Engineer: The target is a Rieske domain-containing protein from Gemmatimonadota: MRWRRNYDMVDQNQSHVWTRVAGLDQCAPGNLLGVEADGLRIVLANVDGTIYALEDQCSHQDLPLSDGYLEDDQVECIYHGARFDACTGTATALPGIKPVTTFNVDIRGGDIYVEIAG

The starting nanobody is: EVQLLESGGGEVQPGGSLRLSCAASGFTISDNPMTWYRQAPGKQREWVSVIYDNGITYYAESVKGRFTISRDNAKNTLYLQMSSLRAEDTAVYYCVRDATTKPKHEVKGDEYWGQGTLVTVKP

Analyst: All structures and binding effects here come from computational prediction, not laboratory measurement.

Engineer: Numbering each chain sequentially, what do Asn54Ser in CDR2 and Lys102Arg and Lys108Arg in CDR3 do?

Analyst: They are predicted to be advantageous and enter the parent sequence. The smaller Ser54 keeps target Gly109 but loses Gly110, while binder Ile56 gains contact with target Leu24. Neither arginine touches the target consistently, so the contacts leave the gain largely unexplained.

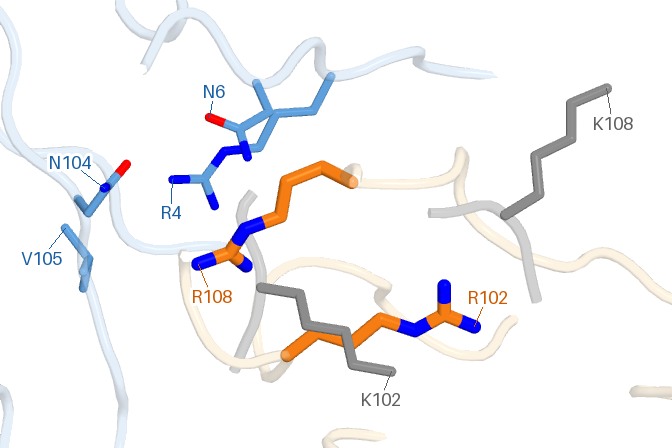
Lys102Arg and Lys108Arg with target Asn104 and Val105, showing old side chains in gray, new ones in orange and target residues in blue. In every panel, a dashed line is a polar contact in that particular model; a bond that most other predictions lack is treated as absent in the text.

Engineer: What about Ile56Arg, Thr100Tyr and Glu111Lys?

Analyst: They are expected to hurt badly, leaving no reliable binding arrangement. Ile56 rests against target Leu24, a hydrophobic neighbor that may suit arginine poorly. Thr100 only grazes target Val105, and Glu111 target Met1 and Trp3. No single change can be blamed.

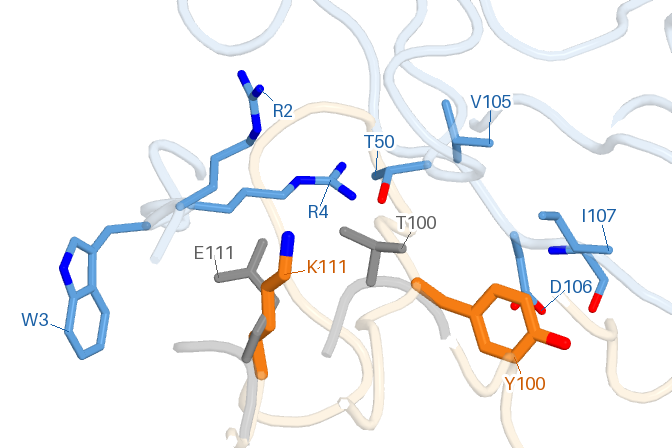
Thr100Tyr and Glu111Lys overlaid on the parent pose, with target Trp3 and Val105.

Engineer: And Ser54His with Tyr58Ile, both in CDR2?

Analyst: The pair is predicted to be severely damaging, and the nanobody cannot be placed confidently. Tyr58 hydrogen-bonds to the backbone of target Leu24 and lies against Ala28 and Pro29; isoleucine lacks both its hydroxyl and its ring. Histidine might also crowd target Gly109.

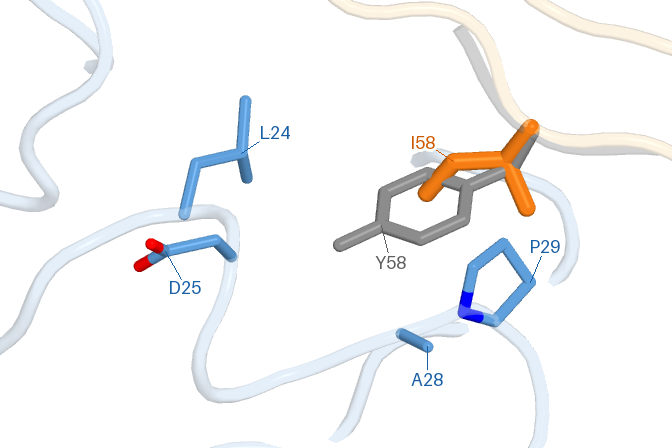
Tyr58Ile overlaid on the parent pose, with target Leu24, Ala28 and Pro29.

Engineer: How do Tyr58Asn, Lys104Gly and Arg108Lys fare?

Analyst: They are predicted to impair binding greatly, with no credible complex. Asparagine can hydrogen-bond but probably lacks tyrosine's reach. Glycine removes the CDR3 lysine touching target Asn104, whereas binder Arg108 has no lasting contact to lose.

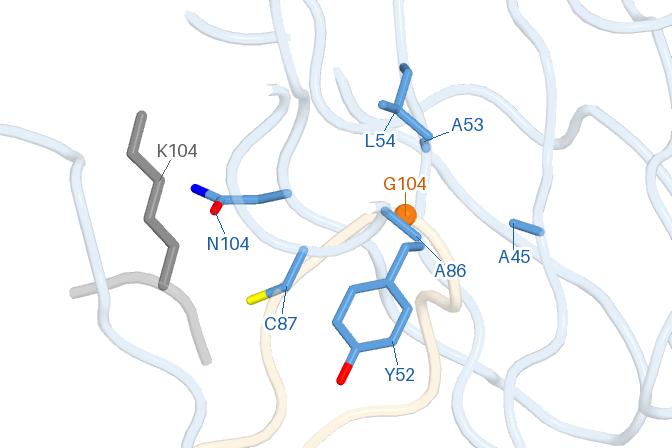
Lys104Gly overlaid on the parent pose, with target Tyr52, Cys87 and Asn104.

Engineer: What happens with Ser54Arg and Tyr58Ser?

Analyst: This trial is expected to hurt severely, and its geometry is uncertain. Serine retains a hydroxyl but seems too short to cover target Ala28 and Pro29. Arginine also adds bulk and charge beside target Gly109.

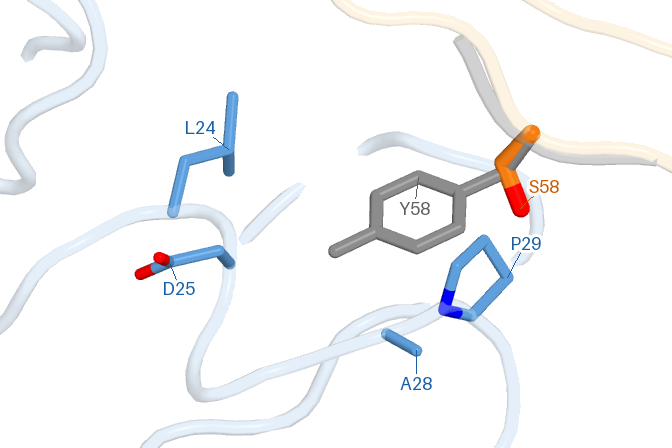
Tyr58Ser overlaid on the parent pose, with target Leu24, Ala28 and Pro29.

Engineer: Suppose Tyr58Asn and Lys104Gly come with Glu106Ala?

Analyst: That is predicted to be highly damaging too, without a dependable placement. Binder Glu106 has no stable target contact, so suspicion falls on the two changes shared with the earlier trial.

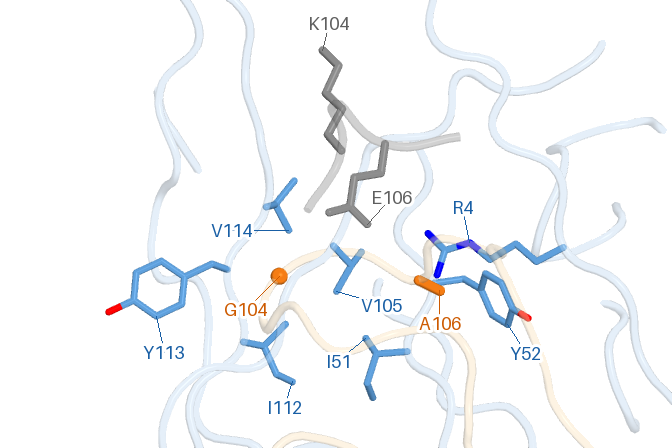
Lys104Gly and Glu106Ala overlaid on the parent pose, with target Tyr52 and Val105.

Engineer: What of Thr35Ser in CDR1, Tyr52His in CDR2 and Glu111Leu?

Analyst: Binding is predicted to be sharply impaired, and no trustworthy complex emerges. Binder Tyr52 nestles against target Leu24, Gly49 and Ile107, hydrogen-bonding to Asn46 and the Gly49 backbone. The shorter histidine probably cannot do both jobs. The other two replaced residues only brush the target.

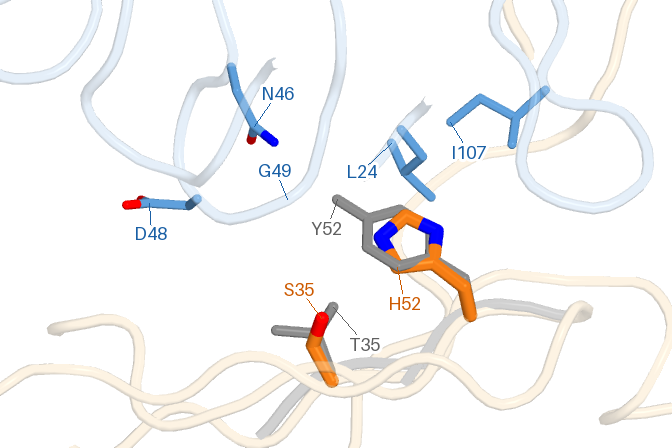
Tyr52His and Thr35Ser overlaid on the parent pose, with target Asn46, Asp48 and Gly49.

Engineer: And Tyr52Ser with Thr100Ser?

Analyst: They are expected to hurt greatly, leaving the nanobody's position unresolved. Thr100 makes only glancing contact with target Val105, so the likelier cause is losing the aromatic ring that lies against target Leu24 and Ile107.

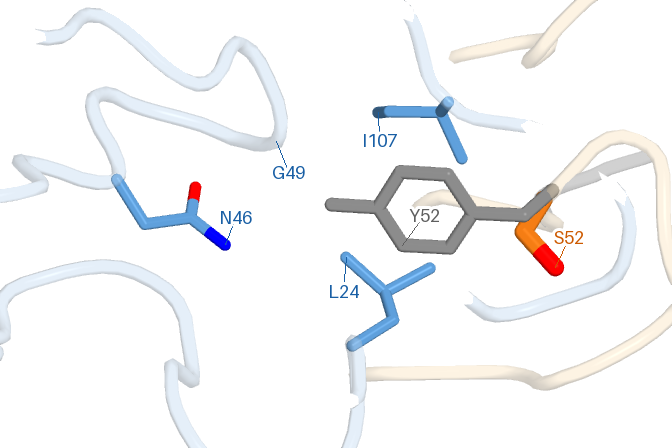
Tyr52Ser overlaid on the parent pose, with target Leu24, Asn46 and Ile107.

Engineer: How about Ala99Val and Thr101Arg in CDR3?

Analyst: These are predicted to improve binding, and both join the parent sequence. Thr101 hardly reaches target Asp106, whereas Arg101 forms a salt bridge with it and lies against Trp18. That plausibly outweighs the nearby like charge of target Arg108. Binder position 99 makes no consistent contact either way, though an indirect contribution is possible.

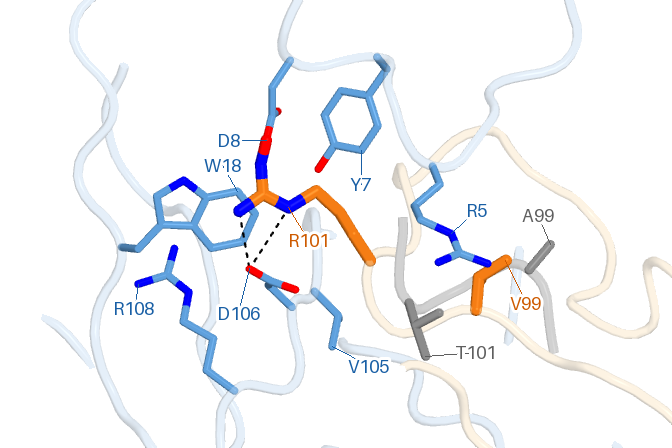
Thr101Arg and Ala99Val with target Trp18, Asp106 and Arg108.

Engineer: What do Tyr58Asn and Lys104Gly do in this parent sequence?

Analyst: They are predicted to be very damaging, with no reliable fit. Here Tyr58 bonds to the backbones of target Leu24 and Asp25. Lys104 lies along target Thr102 and Phe103 and makes a backbone hydrogen bond to Asn104. Glycine would forfeit side-chain packing and may loosen the loop, but the effects of the two changes cannot be separated.

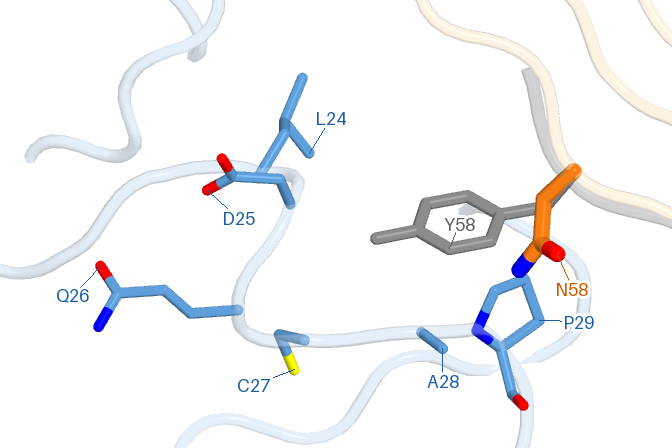
Tyr58Asn overlaid on the parent pose, with target Leu24, Asp25 and Pro29.

Engineer: What about Thr100Val with Arg102Glu?

Analyst: The pair is expected to hurt badly, and no convincing arrangement remains. In the parent, Thr100 and Arg102 pair backbone to backbone with target Ile107 and Val105, respectively, and Arg102 touches target Thr50 and Tyr52. Losing a hydroxyl and reversing a charge may disturb the loop shape that permits this pairing.

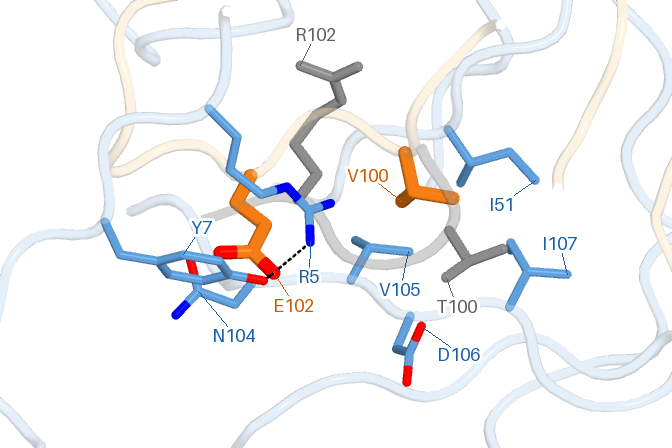
Arg102Glu and Thr100Val with target Val105, Asp106 and Ile107.

Engineer: And Arg101Phe with Glu111Lys?

Analyst: Together they are expected to help, and the parent sequence takes both. Phe101 gives up the salt bridge but sits against target Trp18, Asn104 and Asp106. Lys111 hydrogen-bonds to target Thr50 where glutamate had no steady partner, while binder Arg102 loses its Thr50 contact. Aromatic packing, relief of charge repulsion or the new bond could each contribute.

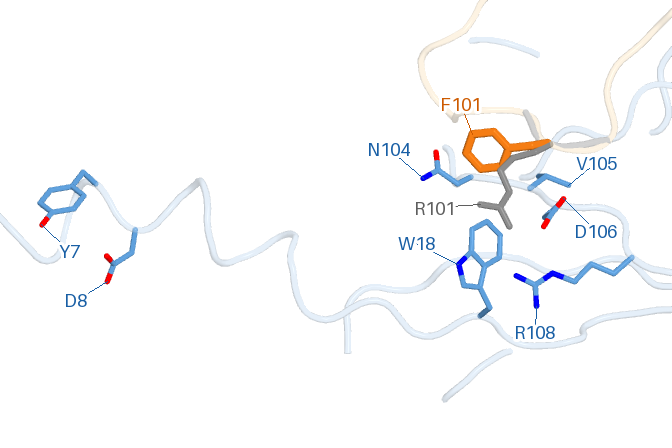
Arg101Phe with target Trp18, Asn104, Asp106 and Arg108.

Engineer: How does Tyr58Asn with Phe101Arg compare?

Analyst: It is predicted to impair binding severely, yielding no dependable structure. The phenyl ring against target Trp18 is lost, but arginine fits there in the previous parent sequence. Losing Tyr58's bonds to the target backbone and its ring packing is therefore the likelier cause.

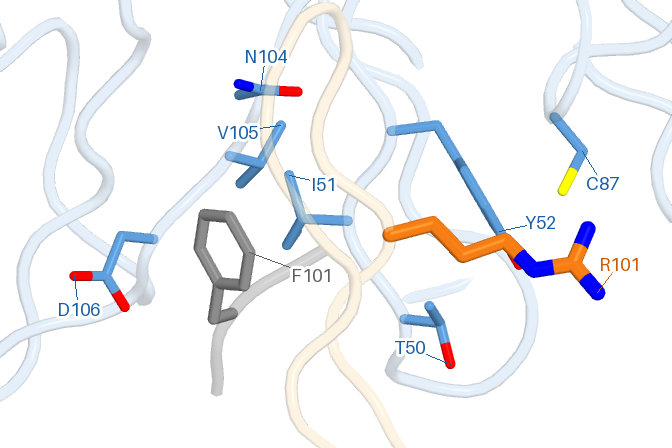
Phe101Arg overlaid on the parent pose, with target Asn104, Val105 and Asp106.

Engineer: What do Tyr52Ile and Glu106Gly do?

Analyst: They are expected to hurt greatly, with no credible placement. Isoleucine is hydrophobic but cannot supply tyrosine's hydrogen bonds to target Asn46 and Gly49. Binder Glu106 only skims target Cys87.

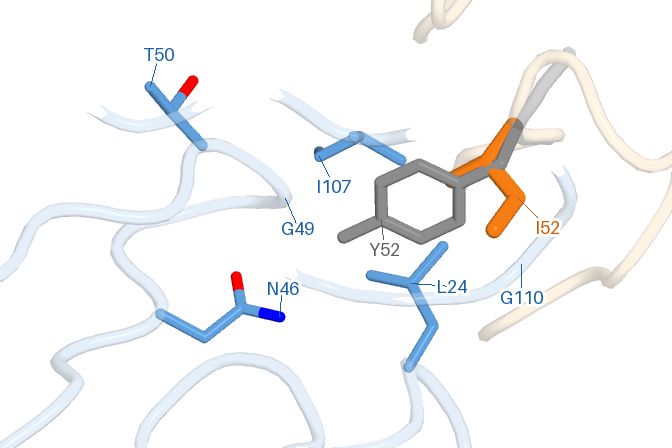
Tyr52Ile overlaid on the parent pose, with target Leu24, Asn46 and Gly49.

Engineer: What happens with Ile56Phe, Phe101Gly and Arg108Ile?

Analyst: They are predicted to be damaging, and the nanobody shifts. Phe56 keeps target Leu24 and adds Asp25. Gly101 gains a backbone bond with target Val105 but loses the packing against Trp18, Asn104 and Asp106. Ile108 drops the salt bridges that binder Arg108 now makes with target Asp73 and Asp85. These losses presumably outweigh the gains.

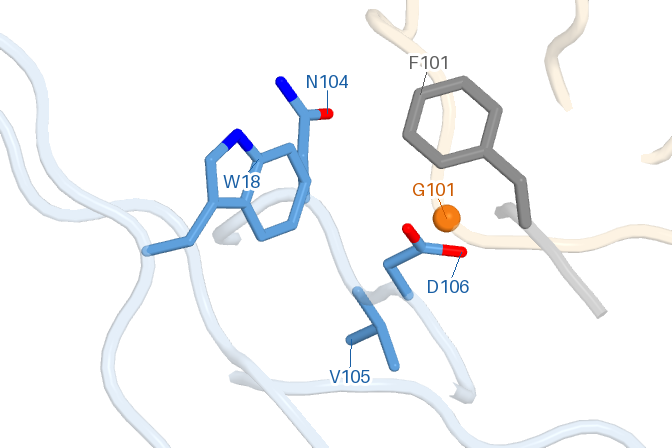
Phe101Gly with target Trp18, Asn104, Val105 and Asp106.

Engineer: Which design comes out best?

Analyst: The best design carries Asn54Ser, Ala99Val, Thr101Phe, Lys102Arg, Lys108Arg and Glu111Lys, and is predicted to bind far better than the start: EVQLLESGGGEVQPGGSLRLSCAASGFTISDNPMTWYRQAPGKQREWVSVIYDSGITYYAESVKGRFTISRDNAKNTLYLQMSSLRAEDTAVYYCVRDVTFRPKHEVRGDKYWGQGTLVTVKP

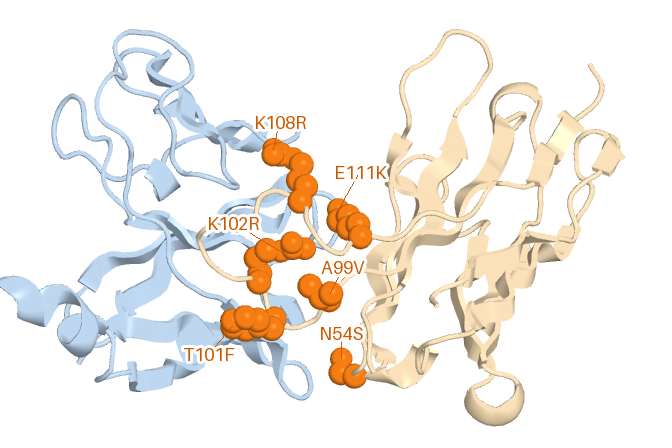
The final complex, with the target pale blue, the binder pale orange and side chains that differ from the start as orange spheres.

Engineer: What does this target want from a binder?

Analyst: The predictions favor tyrosines at binder positions 52 and 58, combining ring packing with hydrogen bonds around target Leu24, Pro29 and Gly49. Every trial replacing either fares far worse, though neither is changed alone.

In CDR3, they favor backbone pairing with target Val105 and Ile107, a large side chain such as phenylalanine at 101 against target Trp18, and retaining binder Lys104. Binder Arg108 meets target Asp73 and Asp85, and binder Lys111 reaches target Thr50. The predictions disfavor combinations that put glycine at binder 101 or 104, glutamate at 102 or arginine at 56.